# Side-chain changes in a nanobody designed against RelE

The target is the translation repressor RelE from Pseudomonadota.

Target sequence: MRLRWTADAVRDRDAIYDYVEARSPRAAIRLDTLFSQRAADLSRLPAMGRPGRVPGTRELIAHRNYILVYDLTDTDVRILRLLHAARLWPPQERR

Starting nanobody, numbered sequentially along the chain: EVQLVESGGGLVQPGGSLTLSCAASGFTVSTYLMAWYRQAPGKKRELVAGIDSFDIIVYDDSVKGRFTISRDNAKNSVYLQMNSLRAEDTAVYYCARLPTGVRGRLSDVWGQGTLVTVSS

A model of the two together, with the target as the first chain:
């Protein structure tokens, strides 16, 4: 299947990179590389994640502290969010 | 040299069991997405089971509850326990390493396959 990162997921990924880079540039690169690998694993084996907390989504552990939230179309794996595992999801203000 | 070697295939009766082994050399199985595929005559190679570096496991719906994938990191090996075998499980079974992302510049690695025949 084709892998897509939504704009929200790209923003999440960039924010994590910037946060980690401020503390350790090498750790930021390693963690971002891991996120890329984990998302690409889903293009090979889309069913690997668990059913997500939001109906119609799935979740994959990307790192002990981070999860990928994604869904599947007929042709695509769509990465919707990349979230810290302790973060509230879905958000309260969600429409 | 990167290599995967399958073993454990054979002839078995319906309802029987087999354990397939995949011994890896030249890399560490626990850091890759590893999978079992199968190919029956005239059909496409299809996923059977996969295990990733976080021990997350996926099965094809046709084998759920009957097959179990596992990994032994000390032996650098991946296994497929096949129970309650049916005639439709007859195929050549392949072990694969599926590098993606940064590792996606590496090619997939395949074993030569091991034949499983389920017949009375």
């Amino acid at each position: 299947m084709r892998l897509r990162w939504t704009a929200d997921a790209v923003r999440d990924r960039d924010a994590i990179y910037d946060y980690v880079e401020a503390r350790s540039p090498r750790a930021a690169i390693r963690l971002d590389t891991l996120f890329s690998q984990r998302a690409a694993d889903l293009s090979r084996l889309p069913a690997m994640g668990r059913p997500g907390r939001v109906p119609g989504t799935r979740e994959l552990i990307a790192h002990r502290n981070y999860i990928l939230v994604y869904d599947l179309t007929d042709t695509d794996v769509r990465i919707l969010r990349l979230l810290h595992a302790a973060r509230l999801w879905p958000p309260q203000e969600r429409r | 040299e990167v290599q995967l070697v399958e073993s454990g295939g054979g002839l078995v009766q319906p309802g029987g069991s087999l354990t397939l082994s995949c011994a890896a050399s030249g890399f560490t199985v626990s850091t890759y997405l590893m999978a079992w595929y199968r190919q029956a005559p005239g059909k496409k190679r299809e996923l059977v089971a996969g295990i990733d570096s976080f021990d997350i496991i996926v099965y094809d719906d046709s084998v759920k509850g009957r097959f179990t994938i596992s990994r032994d990191n000390a032996k650098n090996s991946v296994y497929l326990q096949m129970n309650s075998l049916r005639a439709e499980d007859t195929a050549v079974y392949y072990c694969a390493r599926l590098p993606t992302g940064v590792r996606g510049r590496l090619s997939d690695v395949w074993g030569q396959g091991t034949l499983v025949t389920v017949s009375s």

All structures and binding effects described here are computed predictions, and none has been measured.

## 1. L33I

Swapped into the starting design, our first template, L33I is predicted to impair binding. In the binder's CDR1, L33 rests against RelE's L45 and M48, whereas the isoleucine variant cannot be placed reliably. Isoleucine is similarly hydrophobic but branches closer to the backbone, so shape may matter here.

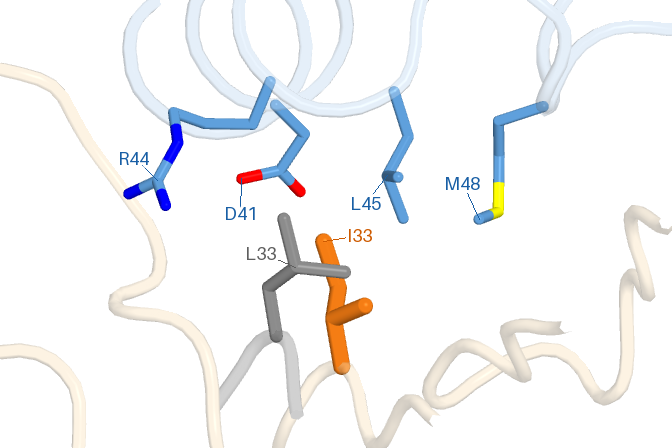
L33I, with the old side chain gray, the new one orange, and RelE's D41, R44, L45 and M48 blue. Here and below, any dashes link polar atoms that lie close in one sampled model; the text counts only contacts that most of the models share.

## 2. T100P

Carrying T100P, the binder is expected to bind more weakly than the template. T100 in CDR3 touches the target's A40 and R44 and hydrogen-bonds to its D41. No dependable complex emerges with proline, whose ring may restrict the loop unfavorably.

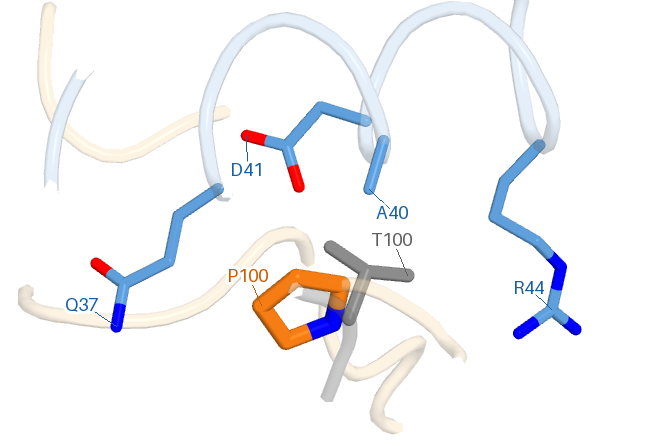
T100P beside RelE's Q37, A40, D41 and R44.

## 3. D52Y

Per the model, D52Y probably impairs recognition of RelE. D52 in CDR2 forms a salt bridge with the target's R38 and touches its M48, but also lies near its negatively charged D41. Tyrosine removes the charge and leaves the binder's placement uncertain, perhaps because the ring is too bulky.

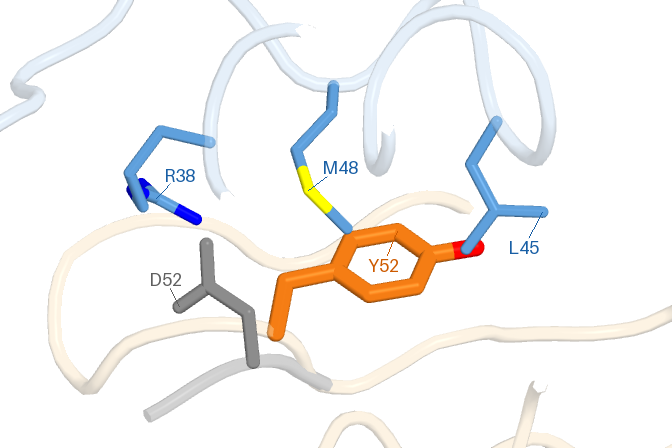
D52Y laid onto the template's pose, with RelE's R38, L45 and M48.

## 4. D52N

In the calculations, D52N appears to boost binding. Asparagine keeps the contact with RelE's M48, gives up the salt bridge to R38, and hydrogen-bonds to D41. Nearly the same size as aspartate, it plausibly helps by turning a repulsive neighbor into a partner. This variant becomes the template.

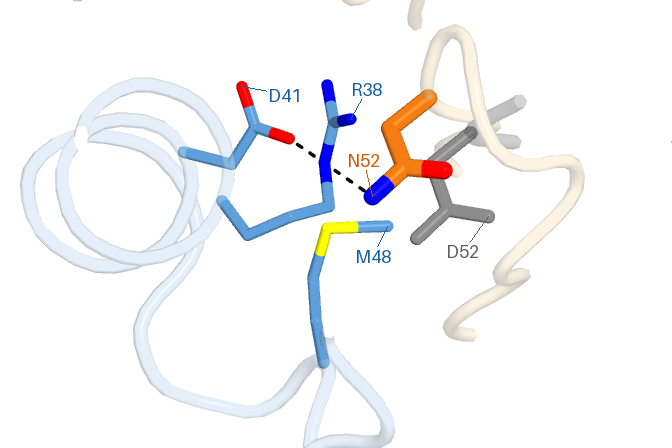
D52N beside RelE's R38, D41 and M48.

## 5. L33V

The predicted interaction suffers greatly with L33V. In this template, the binder's L33 meets RelE's R44, L45 and M48; with valine, no convincing arrangement is found. Valine branches early, as isoleucine does, suggesting that leucine's shape and reach suit this patch. Leucine stays.

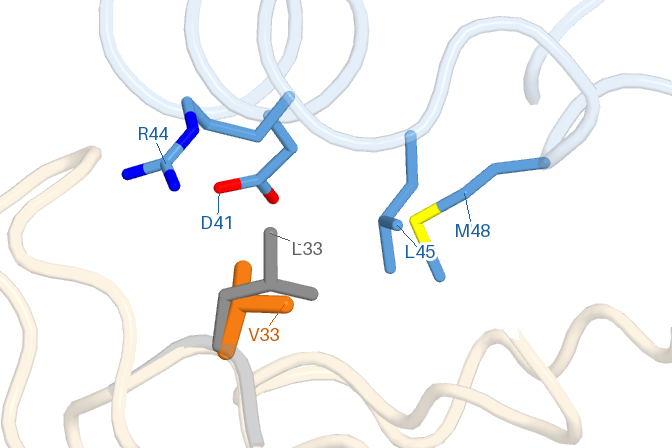
L33V laid onto the template's pose, with RelE's D41, R44, L45 and M48.

## 6. N52R

Introduced into the template, N52R severely impairs modelled binding. The binder's N52 hydrogen-bonds to RelE's D41 and touches M48, but arginine's contacts cannot be assigned with confidence. Although it could in principle pair with D41, it may be too long for the site, and the target's R38 could repel it.

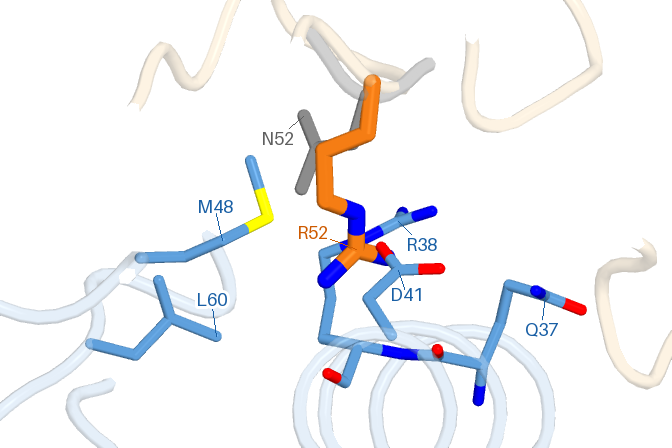
N52R laid onto the template's pose, with RelE's Q37, R38, D41, M48 and L60.

## 7. I56N

With I56N, the binder forms a far stronger predicted interaction than the template does. I56 in CDR2 lies against the target's M48 and L60. Asparagine preserves both contacts and adds a hydrogen bond to the backbone of I61, in a RelE strand. That bond is the likely benefit: even beside hydrophobic side chains, an exposed backbone offers polar partners. I56N is carried forward with D52N.

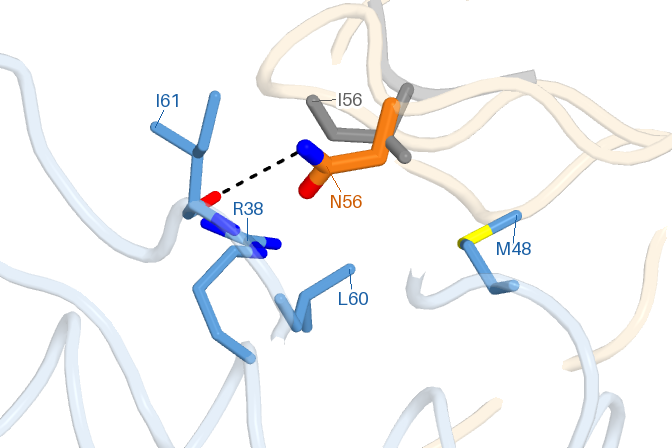
I56N among RelE's R38, M48, L60 and I61.

## 8. P99N

According to the model, P99N probably enhances recognition. Both proline and asparagine at this CDR3 position hydrogen-bond through their backbone to RelE's R44. Nearby, the binder's V102 gains contact with the target's Q37, while T100 loses its hydrogen bonds to the target's Q37 and D41. The loop may settle more comfortably without proline, though the contacts alone do not explain the gain. P99N joins the template.

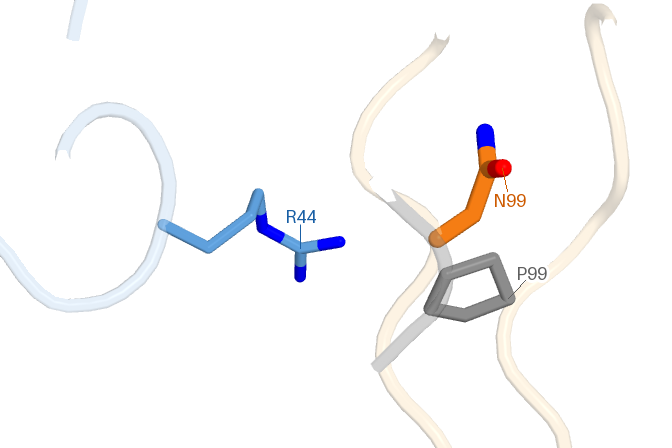
P99N beside RelE's R44.

## 9. R105D

R105D appears to be roughly neutral in the prediction. Neither arginine nor aspartate at this CDR3 position makes lasting contact with RelE, which probably explains why even a charge reversal matters so little. The template keeps R105.

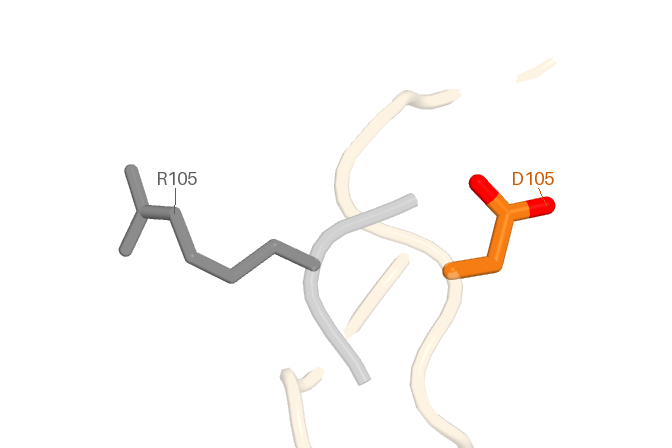
R105D, with the template laid onto the variant's pose and no RelE residue near enough to draw.

## 10. S107K

The computed interaction is essentially unaffected by S107K. The binder's S107, also in CDR3, has no consistent partner on the target, and the longer lysine finds none either. The mutation is not retained.

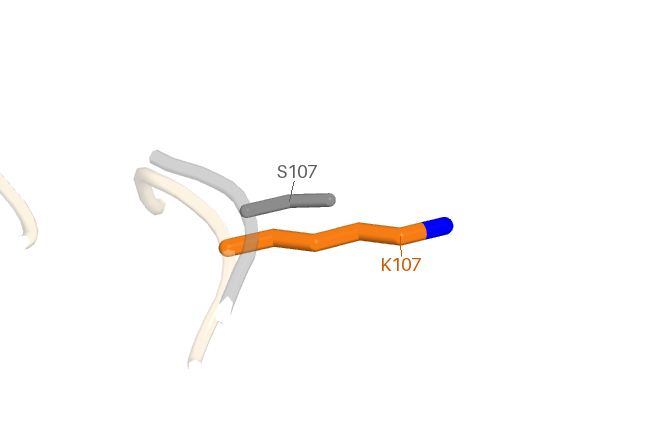
S107K, with no RelE residue close enough to show.

## 11. F54D

Placed in the template, F54D is predicted to weaken binding. The ring of F54 in CDR2 lies across RelE's R38, I61, A62 and H63. Aspartate contacts only R38, with which it forms a salt bridge. The charge pair apparently cannot repay the loss of broad packing, so phenylalanine stays.

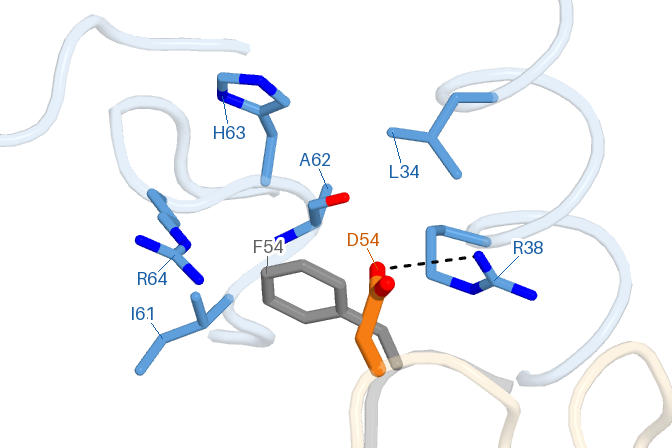
F54D among RelE's L34, R38, I61, A62, H63 and R64.

## 12. D108W

Bearing D108W, the binder is expected to hold RelE far more weakly than the template does. D108 in CDR3 forms a salt bridge with the target's R44; tryptophan instead leans on the target's L45.

Other binder residues shift too: L106 gains packing and a backbone hydrogen bond with RelE's R44, F54 trades RelE's A62 for R64, and L33 and L98 lose touch with RelE's R44 and L45, respectively. The new contacts seem a poor exchange for the salt bridge and the original packing.

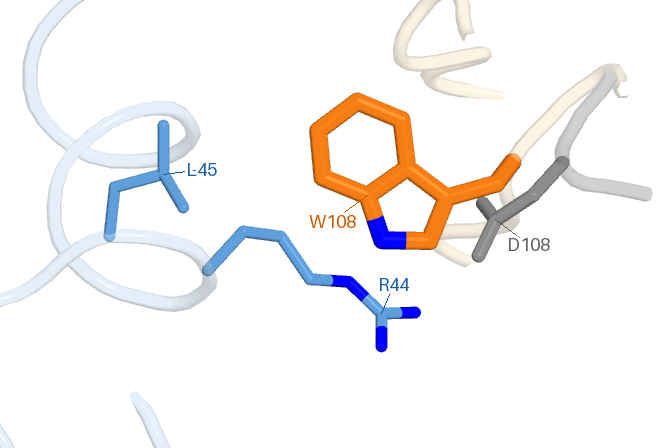
D108W beside RelE's R44 and L45.

## 13. N52R

Per the model, N52R probably impairs recognition severely in the template that now includes I56N/P99N. Asparagine's contacts with RelE's D41 and M48 again give way to an unresolved complex. The gains elsewhere apparently do not make this site any more accepting of arginine.

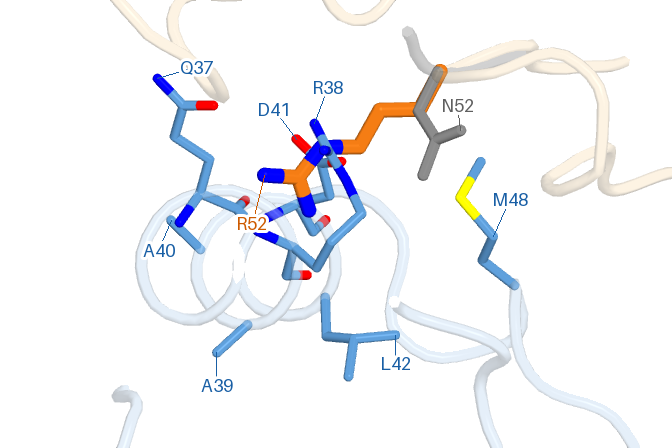
N52R overlaid on the template's pose, with RelE residues including R38, D41 and M48.

## 14. S53K

In the calculations, S53K appears to compromise binding badly. S53 in CDR2 hydrogen-bonds to the target's R38. Lysine has no stable partner, and the binder sits differently on RelE. A long, positive side chain near R38 may disfavor the original arrangement through crowding or repulsion.

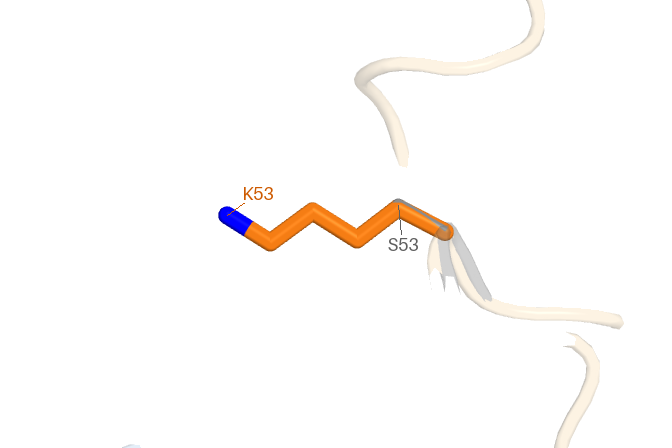
S53K, with the template laid onto the variant's pose and no RelE residue within drawing range.

## 15. T100P

The modelled interaction suffers when T100P is made in the current template. Here the binder's T100 rests against RelE's A40, while proline only grazes the target's Q37, A40, D41 and R44. Threonine's hydrogen bond to D41 is already absent, so its loss cannot explain both T100P results. Looser packing or a constrained backbone is more plausible.

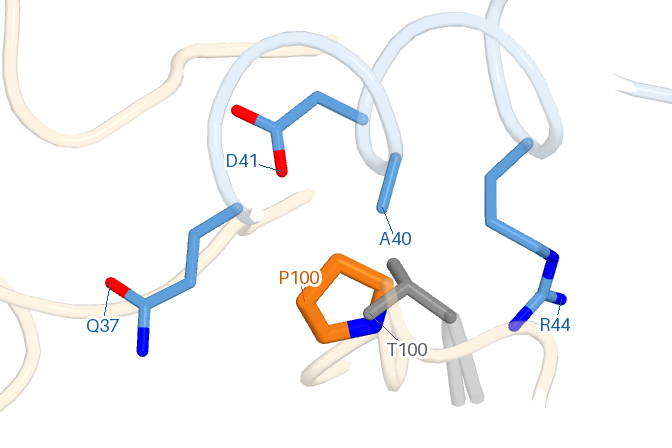
T100P near RelE's Q37, A40, D41 and R44.

## 16. N52Y

Swapped into the template, N52Y sharply reduces predicted binding. Where asparagine engages RelE's D41 and M48, tyrosine yields no trustworthy placement. Together with the other variants at binder position 52, this suggests a site with little spare room.

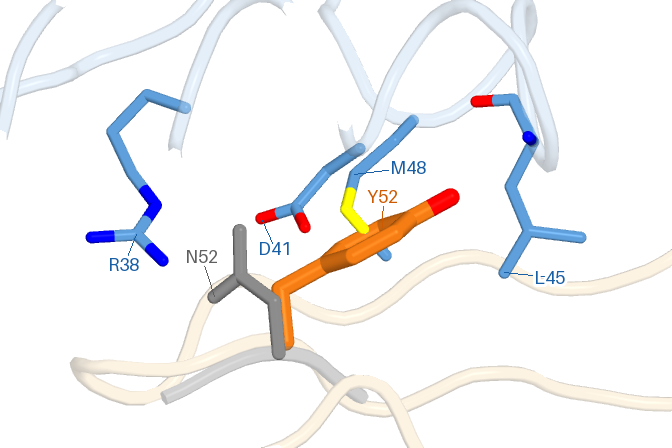
N52Y laid onto the template's pose, with RelE's R38, D41, L45 and M48.

## What RelE wants from a binder

The best design overall carries D52N/I56N/P99N. Its interface is modelled with confidence, and it is predicted to bind far better than the starting nanobody.

Final sequence: EVQLVESGGGLVQPGGSLTLSCAASGFTVSTYLMAWYRQAPGKKRELVAGINSFDNIVYDDSVKGRFTISRDNAKNSVYLQMNSLRAEDTAVYYCARLNTGVRGRLSDVWGQGTLVTVSS

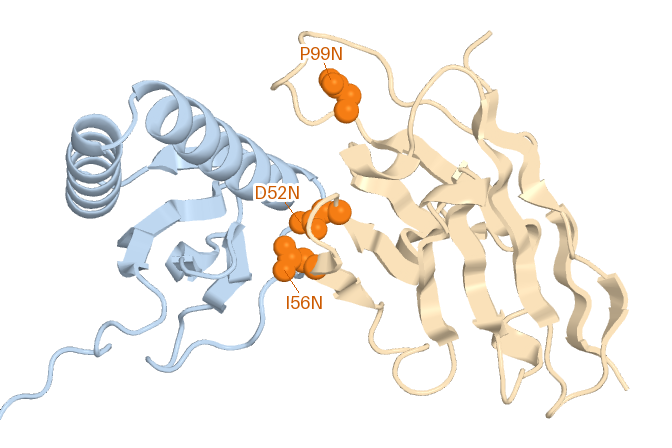
The whole final complex, with RelE pale blue, the binder pale orange, and the D52N/I56N/P99N side chains as orange spheres.

In CDR2, the predictions favor compact polar side chains around an aromatic ring. Asparagine at 52 hydrogen-bonds to RelE's D41, serine at 53 to its R38, and asparagine at 56 to its I61 backbone. Phenylalanine at 54 spans the target's R38 and the strand from I61 to H63.

Around RelE's L45, they favor leucine at binder position 33. The binder's L47, V58 and L98 also cover this patch, though no variant tests them. In CDR3, they favor aspartate at 108 to pair with the target's R44, asparagine over proline at 99, and threonine over proline at 100. Binder positions 105 and 107 tolerate the charge changes tried.

The predictions argue against bulk or negative charge at 52, lysine at 53, and early-branching side chains at 33. They also disfavor trading the ring at 54 for a salt bridge, or the salt bridge at 108 for a ring: each kind of contact appears valuable where it matches the local surface of RelE.